User: The target is a DUF6221 family protein from Actinomycetes, possibly just one domain of it, and the binder is a 70-residue minibinder.

Target: MTIVEFLTARLDEDEAVARALIGSPLAGELMGAGVPLPRTPEGLRFMAYNLPQRVLIEVEAKRRIVALHSGDAAWCSWSQDANERHGDGPDCDTLRLLALPHADHPDYDEAWRL

Starting binder: MKLSKEQIQRLIVANRYAYAVASRKAGGEDLDEDEKKIFKMSTNEIIKAFKKKYPEQFEKVVRIAKEILQ

A model of the two together, with the target as the first chain:
């Protein structure tokens, strides 16, 4: 699995969940479904910040970053040789940094770690 | 590749528990030892932990997630 395939899969997962929640009148019932909720204003603000609409905005931005650093567009400033084109390889520091929050995922490759 | 409804359901269930715990931590609440561990778990491990810790709430969340995905 290439790093681009890995990142795309993680973004597809986040998008699918967010779209299912945005499209459903039952999303409010899910939020109230009896898992202990934050008791503090700070915890409630954190939970509100991570709404599905925010997730979709972040997914779109991350997809554009991946596109800038993959395929024929991959003349990123972090390549090991600015005269060589980047493919979908794991040598791009930007893609490696995007993958890093997923380091505990079973499909994560430790060779990607910075 | 297109995710199955079952895969999306599992993510919804895992995310509901993980986000509740993360939100309580962000608010400064003390988490018990079981809850502290979830930030290093896979989706399947989080689901198992959720069912073990809050079995009634787990079943309710599963039911609602299935209804969302109908």
């Amino acid at each position: 699995m290439t790093i681009v395939e890995f990142l795309t899969a993680r973004l597809d997962e986040d998008e699918a969940v967010a779209r299912a929640l945005i499209g459903s009148p039952l999303a409010g019932e899910l939020m109230g479904a009896g898992v202990p909720l934050p008791r503090t204003p700070e915890g409630l603000r954190f939970m509100a910040y991570n709404l599905p609409q925010r997730v979709l905005i972040e997914v779109e931005a991350k997809r554009r970053i991946v596109a800038l650093h993959s395929g024929d567009a991959a003349w990123c400033s972090w390549s090991q040789d600015a005269n060589e084109r980047h493919g979908d390889g794991p040598d791009c520091d930007t893609l490696r940094l995007l993958a890093l929050p997923h380091a505990d995922h079973p499909d994560y490759d430790e060779a990607w770690r910075l | 590749m297109k995710l199955s409804k079952e895969q999306i359901q599992r993510l919804i269930v895992a995310n509901r528990y993980a986000y509740a715990v993360a939100s309580r931590k962000a608010g400064g609440e003390d988490l018990d030892e079981d809850e502290k561990k979830i930030f290093k778990m896979s989706t399947n491990e989080i689901i198992k932990a959720f069912k073990k810790k809050y079995p009634e709430q787990f079943e309710k969340v599963v039911r609602i997630a299935k209804e969302i995905l109908q």

Where is the site?

Advisor: It covers the target's helical surface from D12 to M31, the loop from A33 to T40, and the helix bearing F46 and M47. Much of it is nonpolar, with charged residues such as E13 and R39 around it. All structures and outcomes here are computed, not measured. Each variant is compared with the parent, the best design so far.

User: After I8F/N15D/R16I, is the binder predicted to attach better?

Advisor: No, far less well. In the parent, binder I8 rests against target A16, and binder N15 grazes target V17. Binder R16 lies along target L30 and M31, hydrogen-bonding to their backbone. The variant cannot be placed reliably, and no single swap can be blamed.

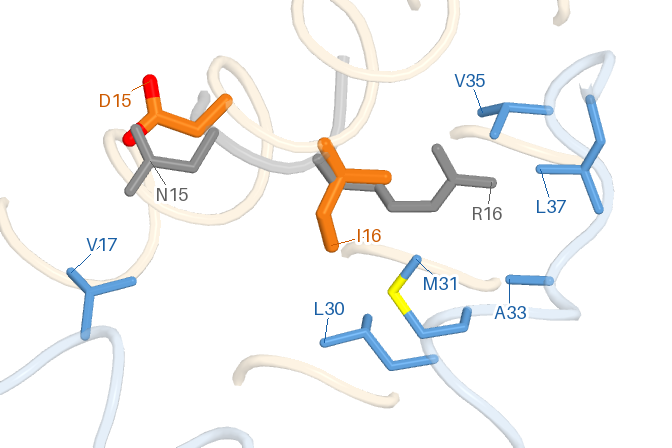
R16I and N15D near target V17, L30 and M31, with old side chains gray, new ones orange and target residues blue. Dashes in these pictures mark polar contacts in a single prediction; only those that persist from model to model count as bonds in the text.

User: Is A20V a stronger binder in the predictions?

Advisor: Yes, stronger, and it becomes the parent. In the binder's first helix, alanine touches target V35, while valine also reaches L37. Its extra methyl groups probably fill space against this nonpolar loop. Binder R16 and Y19 gain hydrogen bonds to the backbone of target A33 and N50 respectively, though binder Q57 loses its bond to target G34.

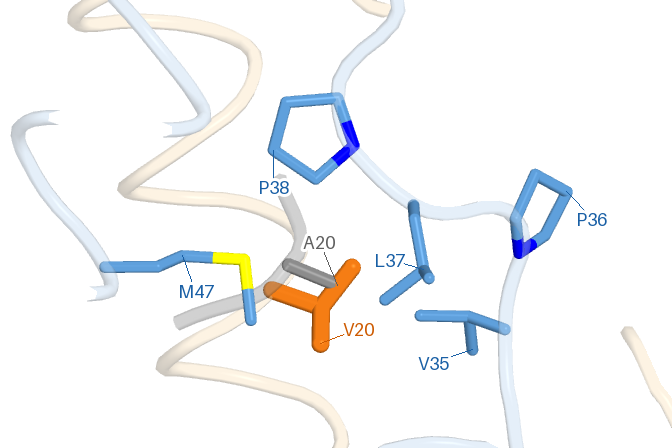
A20V beside target V35, L37 and P38.

User: Is L3P expected to bind less well than the parent?

Advisor: No, it is predicted to bind better and is carried forward. In the binder's opening loop, leucine meets target E13, whereas proline meets both D12 and E13. The ring may stiffen the loop where it lies against the target helix. Binder R16 gives up its bond to target A33.

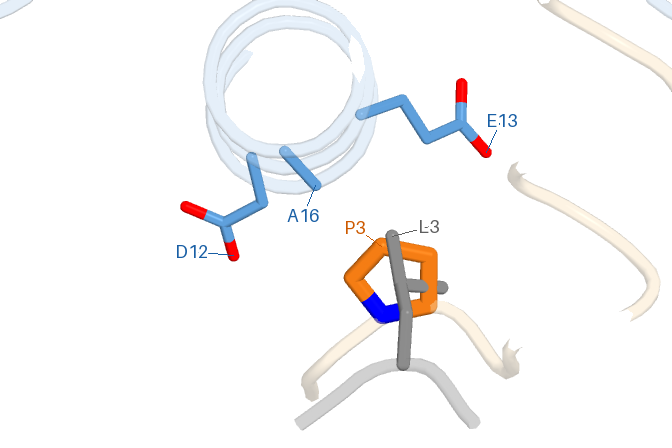
L3P with target D12, E13 and A16.

User: Should I68L be avoided?

Advisor: Yes, predicted binding drops. Near the end of the binder's fourth helix, isoleucine nestles against target A20, S24 and L26, but leucine keeps only L26. The two are the same size, so shape is the likely cause: isoleucine branches closer to the backbone.

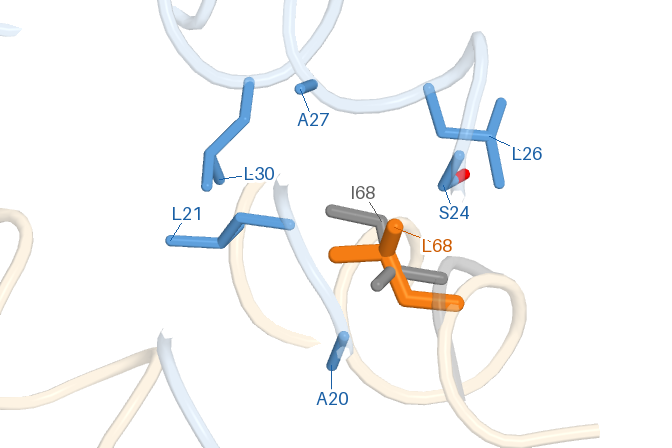
I68L among target A20, S24 and L26.

User: Does S42L affect binding?

Advisor: It seems to: predicted binding weakens sharply, and no dependable binding position emerges. Binder S42 sits in a loop and only brushes target D104, which does not explain the loss. Serine may matter to the binder's own shape.

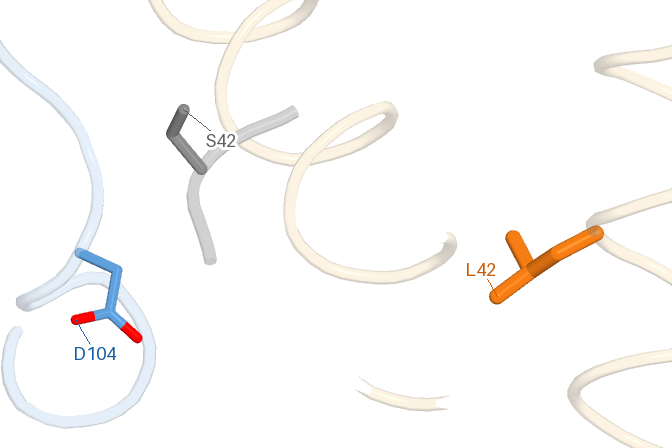
S42L laid onto the parent's pose, near target D104.

User: Is the binder improved by S23A?

Advisor: It appears not; predicted binding hardly changes, so serine stays. In the binder's first helix, serine contacts target M47, and alanine contacts both F46 and M47. The hydroxyl looks dispensable on this nonpolar patch, and the added contact brings no clear benefit.

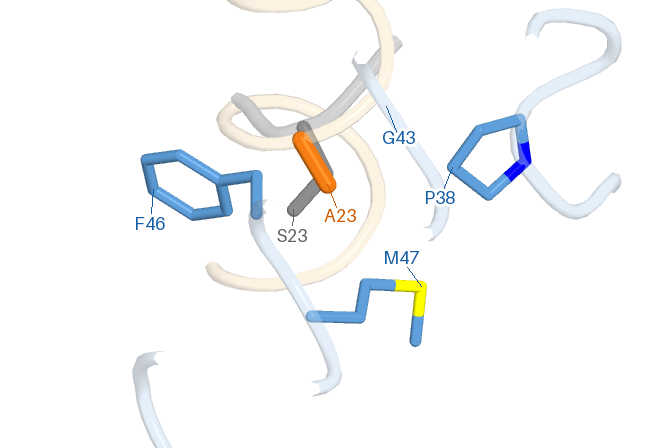
S23A facing target F46 and M47.

User: With R16G, does the modelled binder attach better?

Advisor: No, much less well. The long arm of binder R16 covers target L30 and M31, and with glycine no convincing complex forms. Removing the side chain probably leaves that hydrophobic patch bare, and glycine may also loosen the first helix.

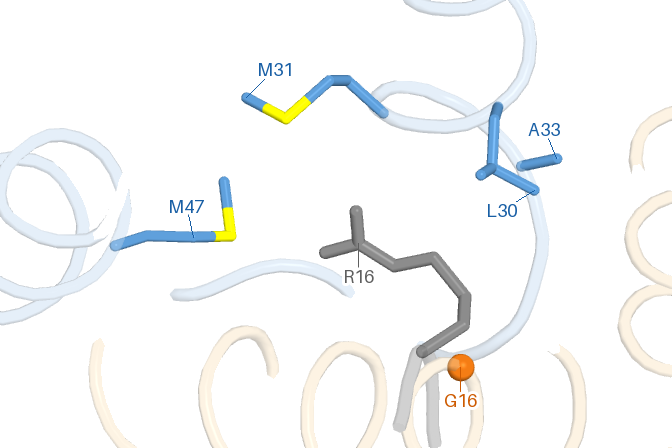
R16G laid onto the parent's pose, beside target L30 and M31.

User: Is Q57R predicted to be a stronger binder?

Advisor: No, it binds about as well in the predictions, and the parent stays. From the binder's fourth helix, glutamine touches target G34. Arginine adds a hydrogen bond to that residue's backbone and reaches V35, while binder Y19 loses target F46. The changes may offset each other, or an exposed hydrogen bond may be worth little against competing water.

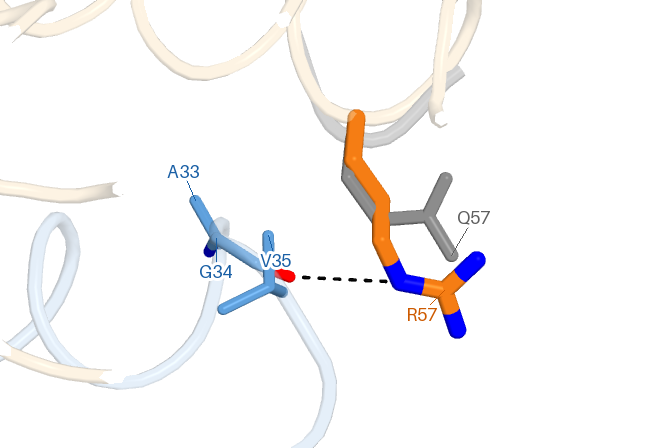
Q57R over target A33, G34 and V35.

User: Is Y19F/S42D/I68R expected to bind less well than the parent?

Advisor: Yes, predicted binding is far weaker. Binder F19 keeps tyrosine's contacts with target F46, M47 and N50 but, lacking the hydroxyl, loses the backbone hydrogen bonds to M47 and N50. Binder D42 makes no lasting contact. Binder R68 bonds to the backbone of target R19, A20 and I22 but leaves L26. Lost nonpolar contact may outweigh those new bonds, though the swaps cannot be separated.

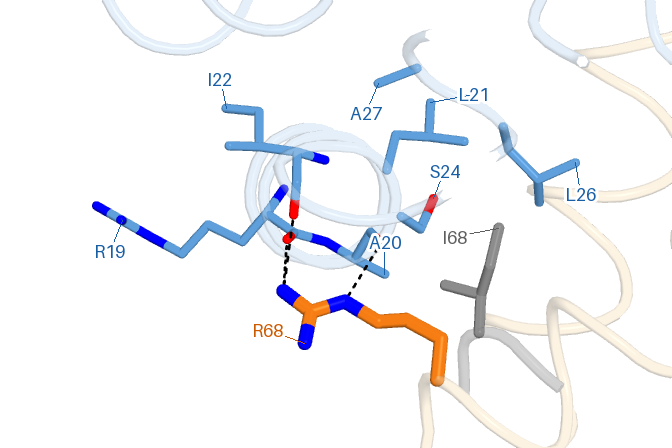
I68R with target R19, A20, I22 and L26.

User: Should Q7V/L11I/I68A be avoided?

Advisor: Yes, predicted binding drops steeply. In the binder's first helix, V7 sits closer against target E13 than glutamine does, and I11 keeps leucine's contacts with target E13 and V17. Binder A68 loses target L26 and scarcely reaches A20 and S24. That gap is a plausible cause, consistent with I68L, but the other swaps may contribute.

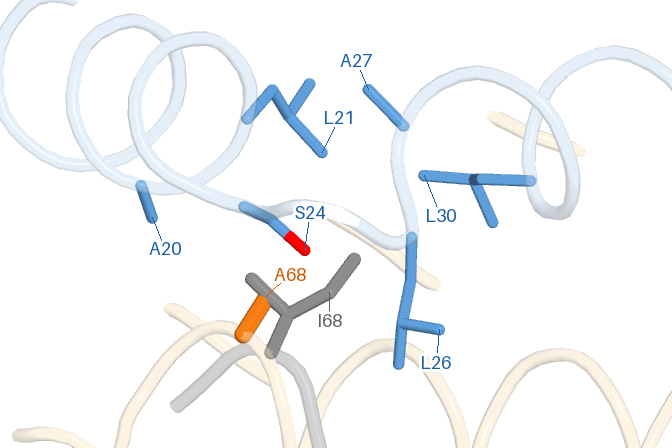
I68A opposite target A20, S24 and L26.

User: Does R24L make a difference to binding?

Advisor: It seems to: predicted binding weakens. Binder R24, in the first helix, stretches across target L37 and P38, while leucine reaches only P38. Binder V20 also loses target L37. Arginine's long hydrocarbon stem seems to cover this loop better than a shorter, fully nonpolar side chain.

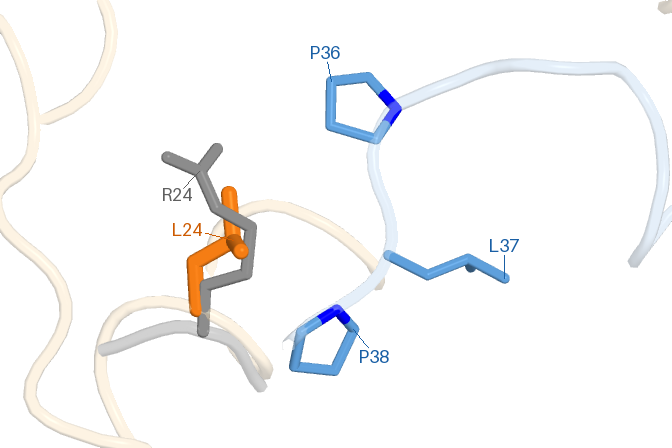
R24L against target L37 and P38.

User: Is the binder improved by R24H?

Advisor: It appears not; predicted binding worsens. Histidine keeps target P38 and hydrogen-bonds to the backbone of P36, but binder positions 20 and 24 both lose target L37 again. Binder G27 also loses its backbone bond to target T40. Both replacements suggest that reaching L37 matters.

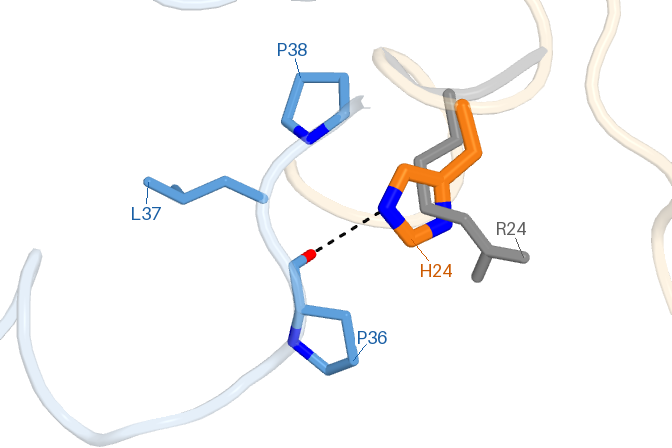
R24H alongside target P36, L37 and P38.

User: After E29K/F50Y/L69F, is attachment predicted to be better?

Advisor: No, it is far poorer, with no trustworthy arrangement of the pair. In the parent, binder loop residue E29 leans on target R39 and hydrogen-bonds to its backbone. Binder F50, in the third helix, touches target V35, and binder L69 skims target A20. Lysine would put positive charge near R39, but that is only one possible cause.

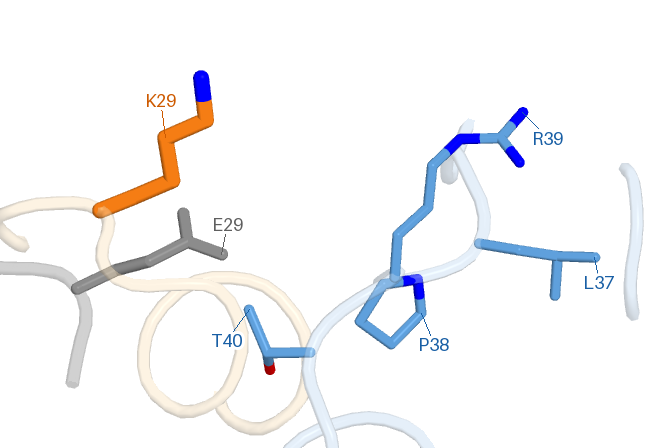
E29K near target R39 and T40.

User: Is L11V/K40R/Q57L a stronger binder in the predictions?

Advisor: No, a weaker one. The shorter binder V11 keeps target V17 but loses E13. Binder R40, like lysine, is only marginally in touch with target D104, and binder L57 adds target A33 to the G34 contact. Elsewhere, binder V20 loses target L37 and binder S23 loses target M47. The interface seems to shift, with no one swap clearly responsible.

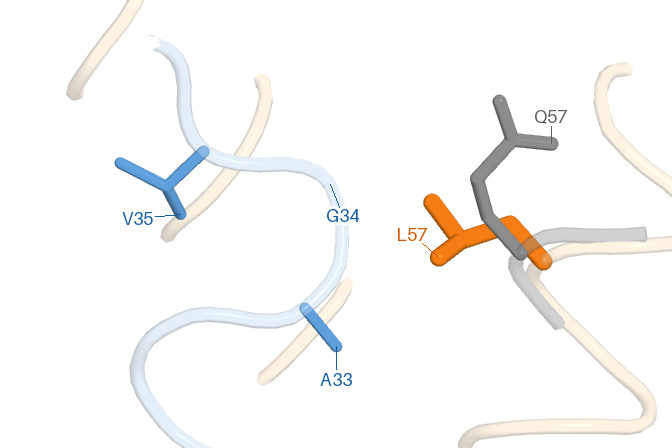
Q57L next to target A33, G34 and V35.

User: Is P3Y/E29D/V61F expected to bind less well than the parent?

Advisor: Yes, far less well, and the prediction settles on no clear complex. The swaps replace binder P3 against target D12 and E13, binder E29 against target R39, and binder V61 against target L30. The aromatic rings may crowd the interface, and aspartate may be too short, but neither idea is tested alone.

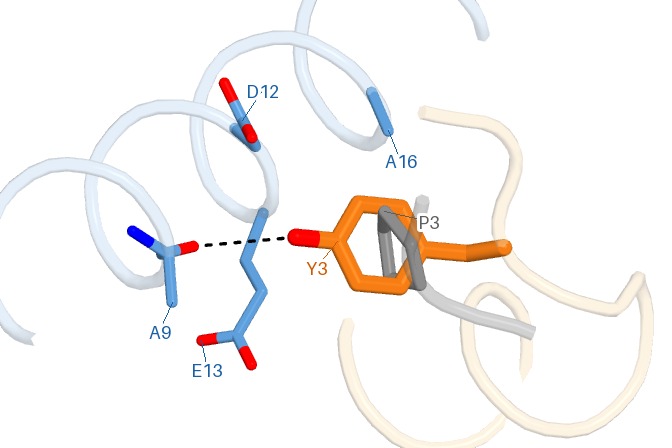
P3Y by target D12, E13 and A16.

User: Should E29V be avoided?

Advisor: Yes, predicted binding drops. Valine loses glutamate's contact and backbone hydrogen bond with target R39 and finds no stable replacement. Binder F50 and Y54 also come away from target V35 and P36. Glutamate's length and hydrogen-bonding tip probably help hold this loop, which fits the variants containing lysine or aspartate here.

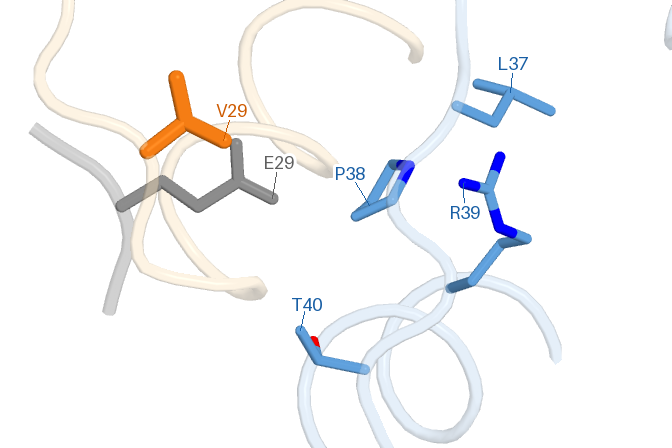
E29V across from target P38, R39 and T40.

User: Does R16F/Y19N/K48A affect binding?

Advisor: It seems to: predicted binding improves greatly, and all three swaps are kept. Binder F16 retains arginine's contacts with target L30 and M31 and extends to V35, which binder V20 no longer touches. Binder N19 gives up tyrosine's contacts with target F46, M47 and N50. Binder position 48 makes no regular target contact as lysine or alanine. An aromatic ring on the hydrophobic patch is an appealing explanation, but no variant isolates it.

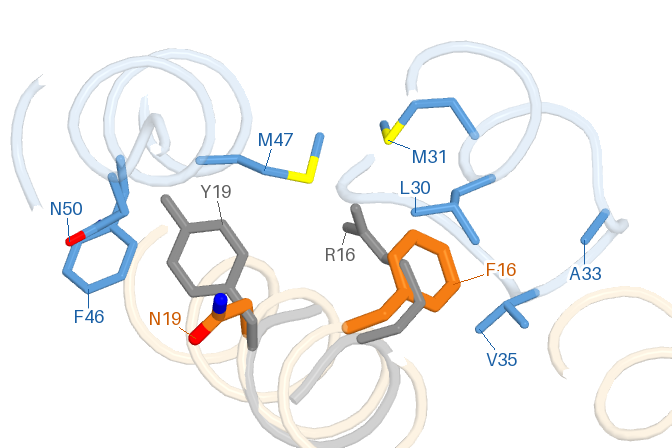
R16F and Y19N with target L30, M31, V35, F46, M47 and N50.

User: Which design is best overall?

Advisor: That variant, which is L3P/R16F/Y19N/A20V/K48A relative to the start. It is predicted to bind far better than the starting binder, with a confidently modelled interface.

Final binder: MKPSKEQIQRLIVANFYANVVASRKAGGEDLDEDEKKIFKMSTNEIIAAFKKKYPEQFEKVVRIAKEILQ

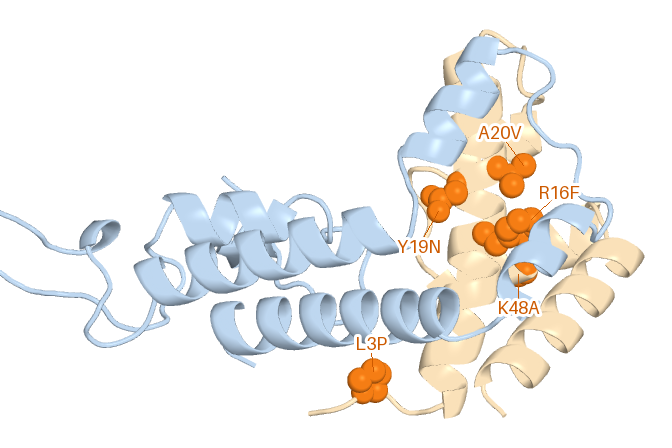
The final complex, with the target pale blue, the binder pale orange and side chains that differ from the start as orange spheres.

User: What does this target want from a binder?

Advisor: The predictions favor well-fitted nonpolar coverage, much of it from the binder's first helix. They favor a large side chain at binder position 16, with phenylalanine over target L30, M31 and V35 in the best design. Valine at binder 20 and the long arginine at 24 cover target L37. Proline at binder 3 suits target D12 and E13, with binder I8 and L11 against target V17.

On the flanks, the predictions favor isoleucine at binder 68, against target A20, S24 and L26, and glutamate at binder 29, bonded to the backbone of target R39. Binder 23 accepts serine or alanine, binder 57 accepts glutamine or arginine, and the best design does without tyrosine at binder 19.

The single swaps predicted to weaken the binder, and so to avoid, are R16G, R24L, R24H, E29V, S42L and I68L. New hydrogen bonds bring no predicted gain in the variants that give up nonpolar contact with target L26 or L37.